The target is ubiquitin-like protein 5 from Neoptera.

Target sequence: MLEITCNDRLGKKVRVKCNPDDTIGDLKKLIAAQTGTHWEKIVLKKWYTIYKDHIKLQDYEIHDGMNLELYYQ

Starting minibinder: SVHINFKFKKPYSKEELLKIYKEAQKNLDKILDPSIPLEEKKNIVYAMSDKYFSAESSELARKALKESPSAKTARSIILQMMDKIGKAIKQ

Predicted structure:
């Protein structure tokens, strides 16, 4: 079980509990459910990497307490 | 997983760091691709480290892959390089 903090451009934080074997797409769906948005409109980034939907969190080595950048497209 | 405190080979500009970061992203995609052989993934890490990081950093990367020759080790090393580069761009 990981808790990930997603920060939008306005500094709003979305905290999401998830599993290391979830995909980025799965994480977007959890964020969408919590924020009332469509998961397909969510973009997750760290530095200049846009995370791809089909890759598992553990394969990007996303760990508990990590902060991700949240954008809406 | 091994932590490597990567040091740059020289004082790269922000423009250069952005180009290096994009190269590292493409290489991460190859390392995450299960169709790419492990030997090629290791050579990707060696090439990145030799080209952009200090001799000491490059030796630590080689040692880590020699001691634990896996796609997971190659992945970890590339991600640490990207973290170092990303932090340097934002400073």
């Amino acid at each position: 079980m990981l808790e990930i903090t997603c920060n939008d451009r306005l500094g709003k934080k979305v905290r999401v509990k998830c599993n290391p074997d979830d995909t980025i797409g799965d994480l977007k769906k959890l964020i969408a459910a919590q924020t009332g948005t469509h998961w397909e409109k969510i973009v997750l980034k760290k530095w200049y990497t846009i995370y791809k939907d089909h890759i598992k969190l553990q394969d990007y080595e996303i760990h508990d307490g990590m902060n991700l950048e949240l954008y809406y497209q | 997983s091994v932590h490597i405190n990567f040091k740059f080979k020289k004082p790269y500009s922000k423009e250069e760091l952005l180009k290096i970061y994009k190269e590292a992203q493409k290489n991460l995609d190859k390392i995450l691709d299960p169709s790419i052989p492990l030997e090629e993934k290791k050579n990707i890490v060696y090439a990145m480290s030799d080209k952009y990081f200090s001799a000491e950093s490059s030796e630590l990367a080689r040692k880590a892959l020699k001691e634990s020759p896996s796609a997971k080790t190659a992945r970890s090393i590339i991600l640490q390089m990207m973290d170092k580069i990303g932090k340097a761009i934002k400073q």

Every structure here is computed, and each verdict on binding comes from assessing those models rather than from a measurement.

The binder's K90, on helix 4, rests against the target's W47. If K90E goes in, is the complex more or less stable?

Prediction: About equally stable. Glutamate keeps the W47 contact and adds a hydrogen bond to the target's Y48, but that brings no clear gain in this design, so K90 stays.

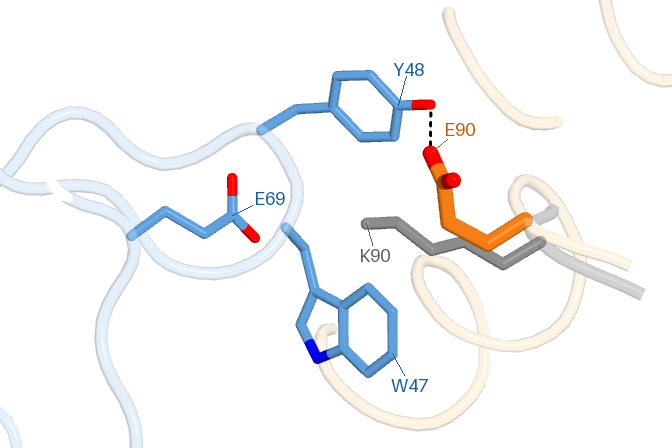
K90E near the target's W47, Y48 and E69, with the old side chain in gray, the new one in orange and target residues in blue. The close-ups each come from a single predicted structure, whose polar contacts are dashed; the text follows the consensus of the predictions, so the two can differ.

Neither the binder's N5, in a loop, nor its I78, on helix 4, makes lasting contact with the target. Does N5K+I78M strengthen or weaken the complex?

Prediction: It does neither. The new side chains also stay off the interface, which probably explains the indifference. Neither mutation is kept.

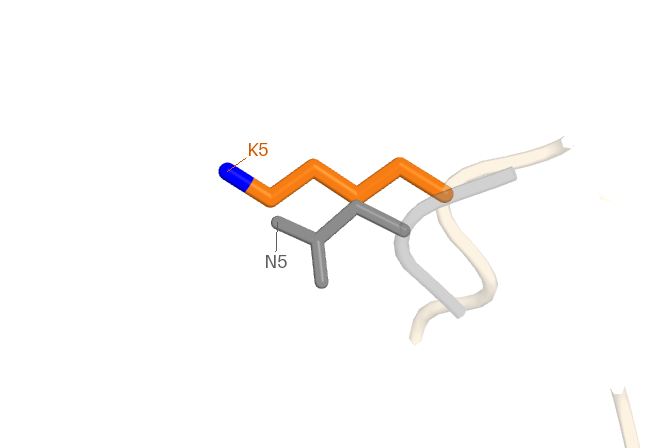
N5K, with no target residue near enough to draw.

On helix 1, the binder's D29 forms a salt bridge with the target's K52. Where does D29N stand relative to the best design so far?

Prediction: Behind it. The model no longer places the binder with confidence. Asparagine is similar in size to aspartate but uncharged, so the lost attraction to lysine is the likely cause.

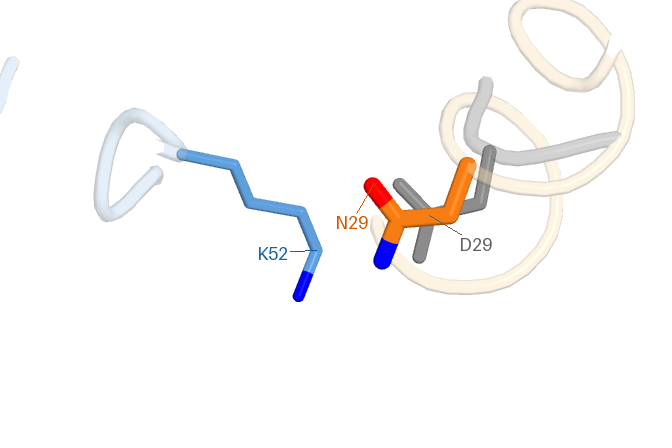
D29N beside the target's K52.

The binder's G86, on helix 4, only grazes the target's W47. Would G86T help or hurt the interaction?

Prediction: Hurt, and the binding mode becomes uncertain. Glycine may leave room for the tryptophan ring that a branched threonine would crowd.

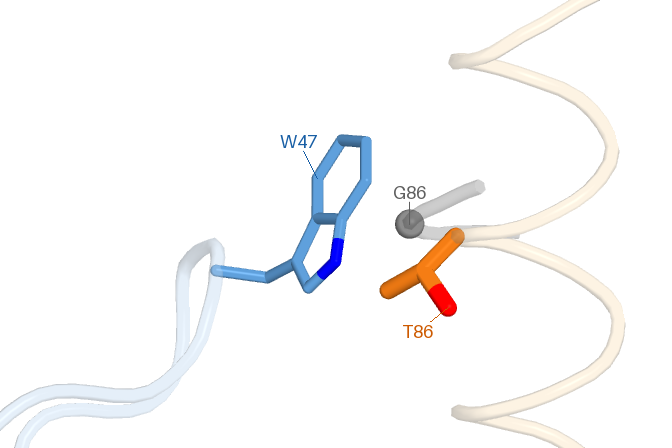
G86T beside the target's W47.

One turn earlier, the binder's M82 brushes the target's T49. Is the complex more or less stable with M82W?

Prediction: Less stable, with no reliable docked arrangement. A light contact need not mean there is space to fill, and the rigid tryptophan ring may be too large here.

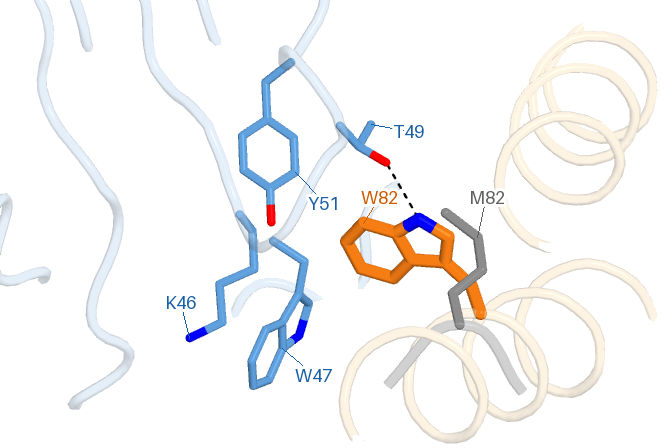
M82W among the target's K46, W47, T49 and Y51.

The binder's L18, on helix 1, lies against the target's Y48, while M82 has its faint contact with T49. Does L18F+M82L strengthen or weaken the complex?

Prediction: It strengthens it, and this becomes the best design so far. F18 still meets Y48, and L82 lightly touches both W47 and T49. Elsewhere, the binder's Y21 gains a hydrogen bond to the Y48 backbone. The target's E61 loses its contacts with the binder's R75, and hydrogen-bonds to the side chain of the binder's S76 in place of its backbone. An aromatic partner may suit Y48, and leucine may fit more neatly than methionine, but this step cannot separate the two.

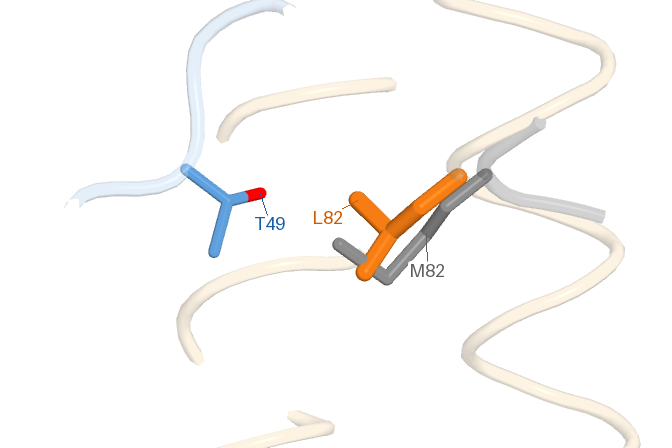
M82L beside the target's T49.

The binder's K87, on helix 4, leans on the target's W47. Where does K87Q stand against the best design so far?

Prediction: Level with it, so K87 stays. Glutamine also lies against the ring, suggesting that a positive charge is not essential here.

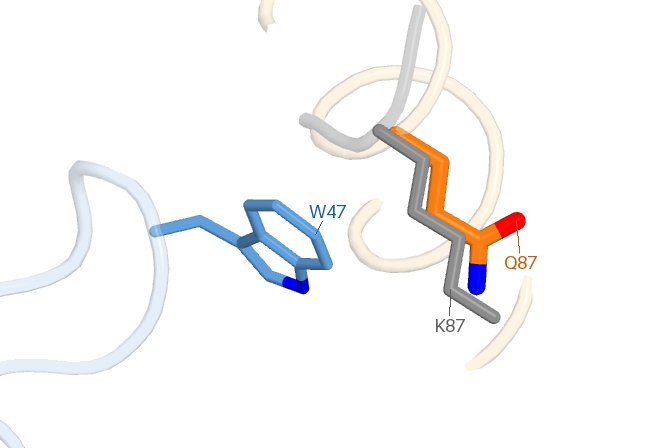
K87Q beside the target's W47.

Would K87D, replacing that same lysine against W47, help or hurt?

Prediction: Hurt, badly. No dependable complex emerges. Lysine and glutamine can both lay several carbons along the ring, whereas aspartate is short and probably brings a negative charge too close to it.

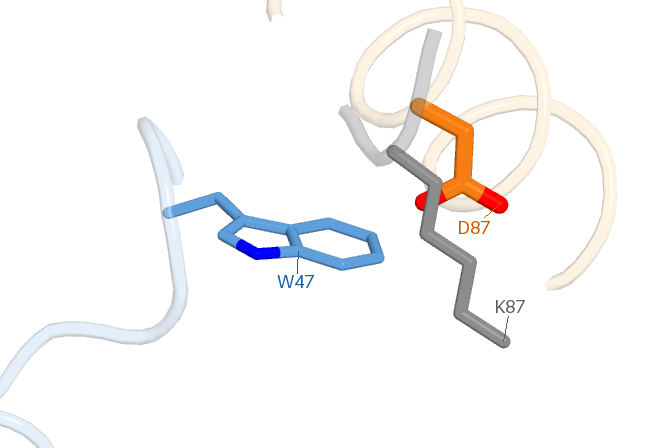
K87D beside the target's W47.

The binder's L28, on helix 1, sits against the target's Y60. Does L28V make the complex more or less stable?

Prediction: Less stable. Valine makes no consistent target contact, probably because it is too short to reach Y60. The binder's Q25 gains a hydrogen bond to T49, and R75 regains its contacts with E61. However, the hydrogen bonds from R75 to the D59 backbone and from S76 to E61 disappear.

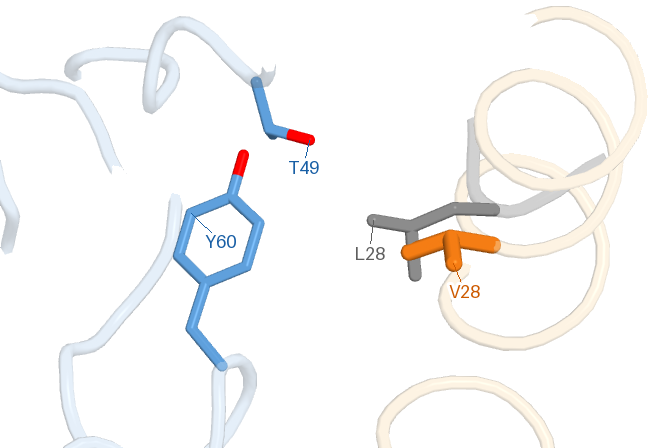
L28V near the target's T49 and Y60.

The binder's K90 still rests on the target's W47. Does K90Q strengthen or weaken the complex?

Prediction: It does neither. Glutamine keeps the ring contact and adds a hydrogen bond to Y48, again showing that an extra bond need not improve the modelled result. K90 stays.

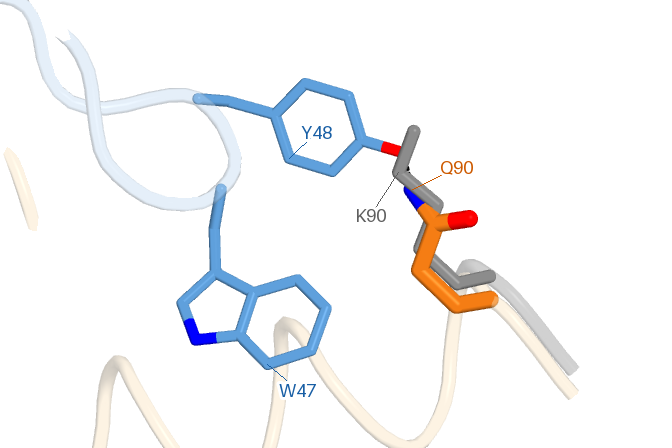
K90Q beside the target's W47 and Y48.

The binder's L28 contacts the target's Y60, and its K72, on helix 4, just reaches the target's E61. Where does L28V+K72H stand relative to the best design so far?

Prediction: Far behind, and the model cannot settle on a placement. L28V alone cost less, so K72H appears to add to the damage, perhaps by removing a positive charge near E61. It is not tested by itself.

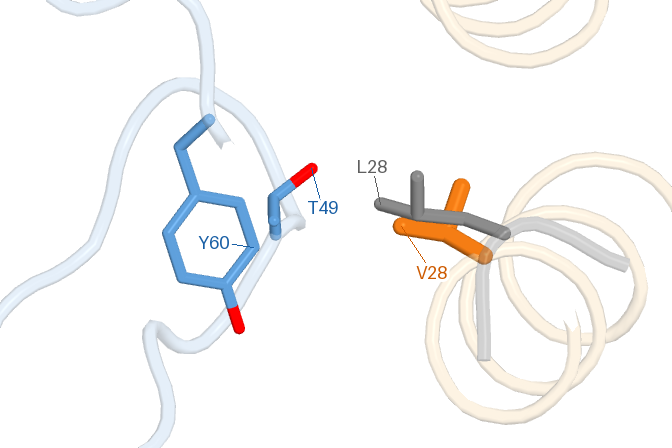
L28V, one of this step's two mutations, near the target's T49 and Y60.

On helix 1, the binder's Q25 hydrogen-bonds to the backbone of the target's Y48. Would Q25V help or hurt?

Prediction: Hurt, by a wide margin, leaving the docking in doubt. Valine's side chain cannot form hydrogen bonds, so it probably leaves polar groups on this target loop without a partner.

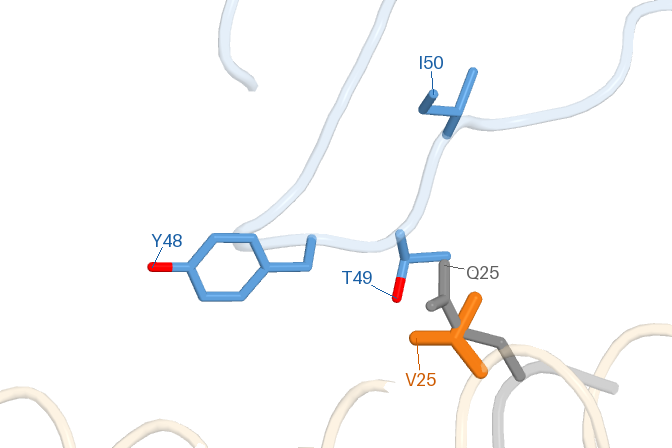
Q25V near the target's Y48, T49 and I50.

The binder now carries F18 and L82, with K90 against the target's W47. If K90E goes into this version, is the complex more or less stable?

Prediction: More stable, and E90 joins the best design so far. It keeps the W47 contact and hydrogen-bonds to Y48, just as in the first step, where it made little difference. The contacts do not explain the contrast, but a mutation's value can evidently depend on the rest of the binder.

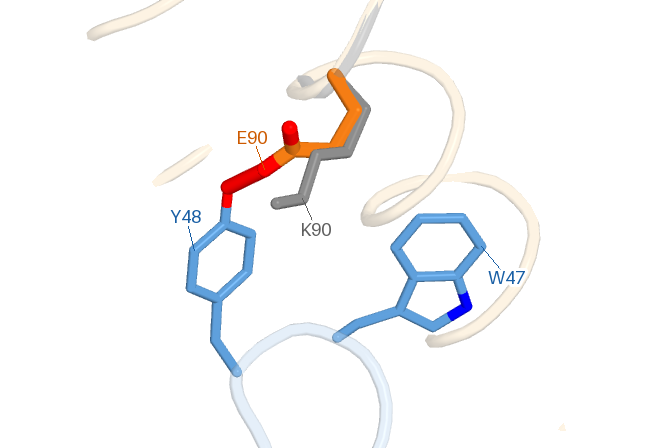
K90E beside the target's W47 and Y48.

The binder's Y21, on helix 1, nestles against the target's W47 and Y48, hydrogen-bonding to the Y48 and T49 backbones and the T49 side chain. Its R75, on helix 4, lies along the target's D59, making a salt bridge and a hydrogen bond to the backbone. Does Y21L+R75I strengthen or weaken the complex?

Prediction: It weakens it greatly. L21 keeps only the Y48 contact, and I75 scarcely reaches D59. New packing of the binder's D29 on K52 and E90 on Y48 does not compensate. Both mutations remove polar bonds, so either or both could be responsible.

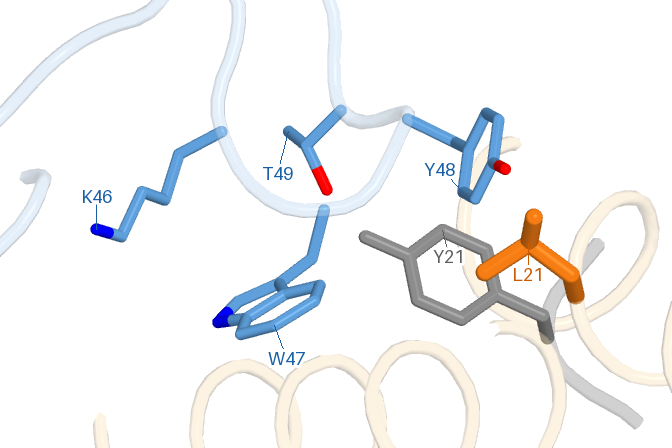
Y21L among the target's K46, W47, Y48 and T49.

The binder's L82 skims the target's W47 and T49, while E90 touches W47 and hydrogen-bonds to Y48. Where does L82M+E90K stand against the best design so far?

Prediction: Far behind. M82 packs against T49 and R75 recovers its salt bridge to E61, but K90 keeps only the W47 contact. This variant is the starting design with L18F alone. The drop exceeds the earlier gain from K90E, hinting that leucine at 82 also contributes.

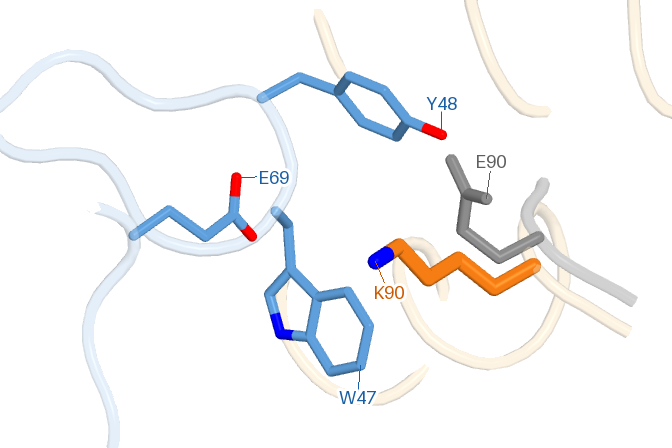
E90K near the target's W47, Y48 and E69.

The binder's R75 holds the target's D59 by both side chain and backbone. Would R75K help or hurt?

Prediction: Hurt, severely, with no trustworthy bound model. Charge alone seems insufficient. Arginine's longer reach and broad, flat tip probably let it make both bonds at once, which lysine would struggle to do.

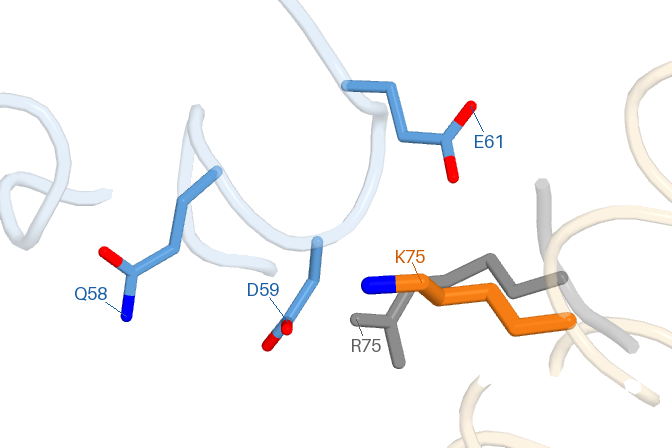
R75K near the target's Q58, D59 and E61.

With the binder's L28 still against the target's Y60, does L28T make the complex more or less stable?

Prediction: Much less stable, and the binder's position is unresolved. Threonine is as short as valine and also polar, so it likely offers the tyrosine ring even less nonpolar surface.

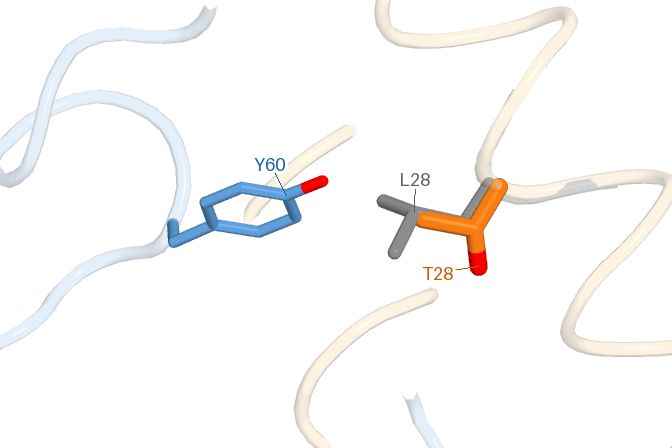
L28T beside the target's Y60.

The binder's Y21 both packs and hydrogen-bonds along the target's W47 to T49 stretch. Does Y21V strengthen or weaken the complex?

Prediction: It weakens it. Valine touches only Y48, though the binder's D29 picks up packing against K52. Like leucine, it loses the W47 contact and all the hydrogen bonds, suggesting that tyrosine's ring and hydroxyl together suit this spot.

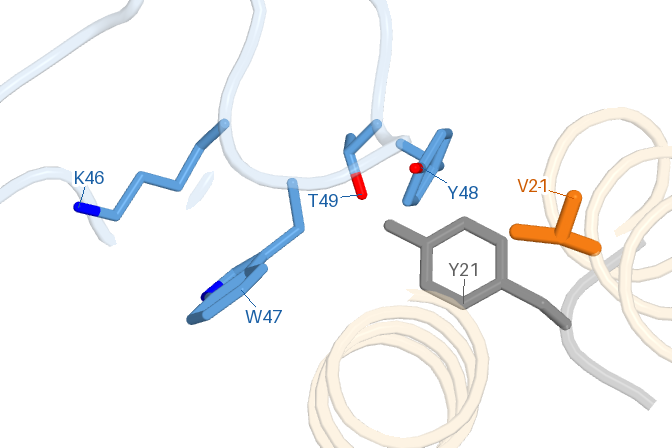
Y21V among the target's K46, W47, Y48 and T49.

The binder's Q25 hydrogen-bonds to the backbone of the target's Y48. Where does Q25D stand relative to the best design so far?

Prediction: Far ahead, and it is kept. Aspartate gives up the Y48 bond, and instead sits against the target's T49 and hydrogen-bonds to it. A short hydrogen-bond acceptor may fit this loop more snugly than flexible glutamine, while supplying the polarity that valine lacks.

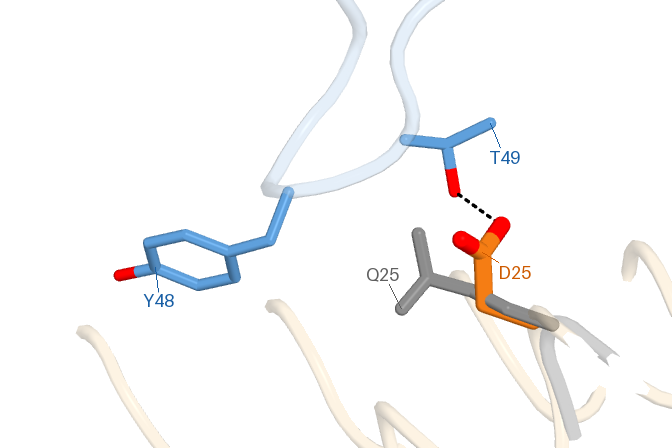
Q25D beside the target's Y48 and T49.

That last variant is the best design overall. It carries L18F+Q25D+M82L+K90E, has a confidently modelled interface, and is predicted to bind far better than the starting design.

Final sequence: SVHINFKFKKPYSKEELFKIYKEADKNLDKILDPSIPLEEKKNIVYAMSDKYFSAESSELARKALKESPSAKTARSIILQMLDKIGKAIEQ

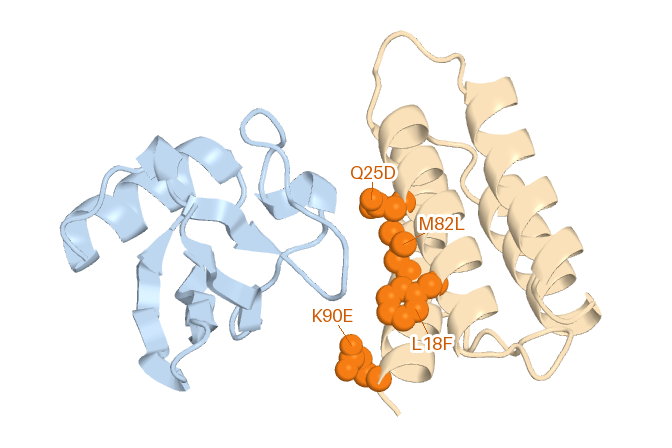
The whole final complex, with the target in pale blue, the binder in pale orange and the side chains that differ from the start as orange spheres.

The predictions favor a binder that uses helices 1 and 4 to grip two patches of the target. At the loop holding W47, Y48 and T49, they favor tyrosine at binder position 21 for packing and hydrogen bonds, and aspartate at 25 to engage T49. Phenylalanine at 18 and leucine at 82 do well as a pair, and with them glutamate at 90 helps. The target's W47 appears to want room at binder position 86 and a long side chain, such as lysine or glutamine, at 87.

At the patch around the target's D59 and Y60, the models prefer leucine at binder position 28 to reach the ring and arginine at 75 to hold the aspartate. Nearby, a negative charge at 29 pairs with the target's K52. The binder's L32, S76, L79, D83 and I89 also contact the target, but no step tests alternatives to them.

The changes to avoid, by these predictions, are added bulk at 86, tryptophan at 82, shorter side chains at 28, aspartate at 87, loss of the charge at 29, lysine at 75, and aliphatic replacements for the hydrogen-bonding residues at 21 and 25.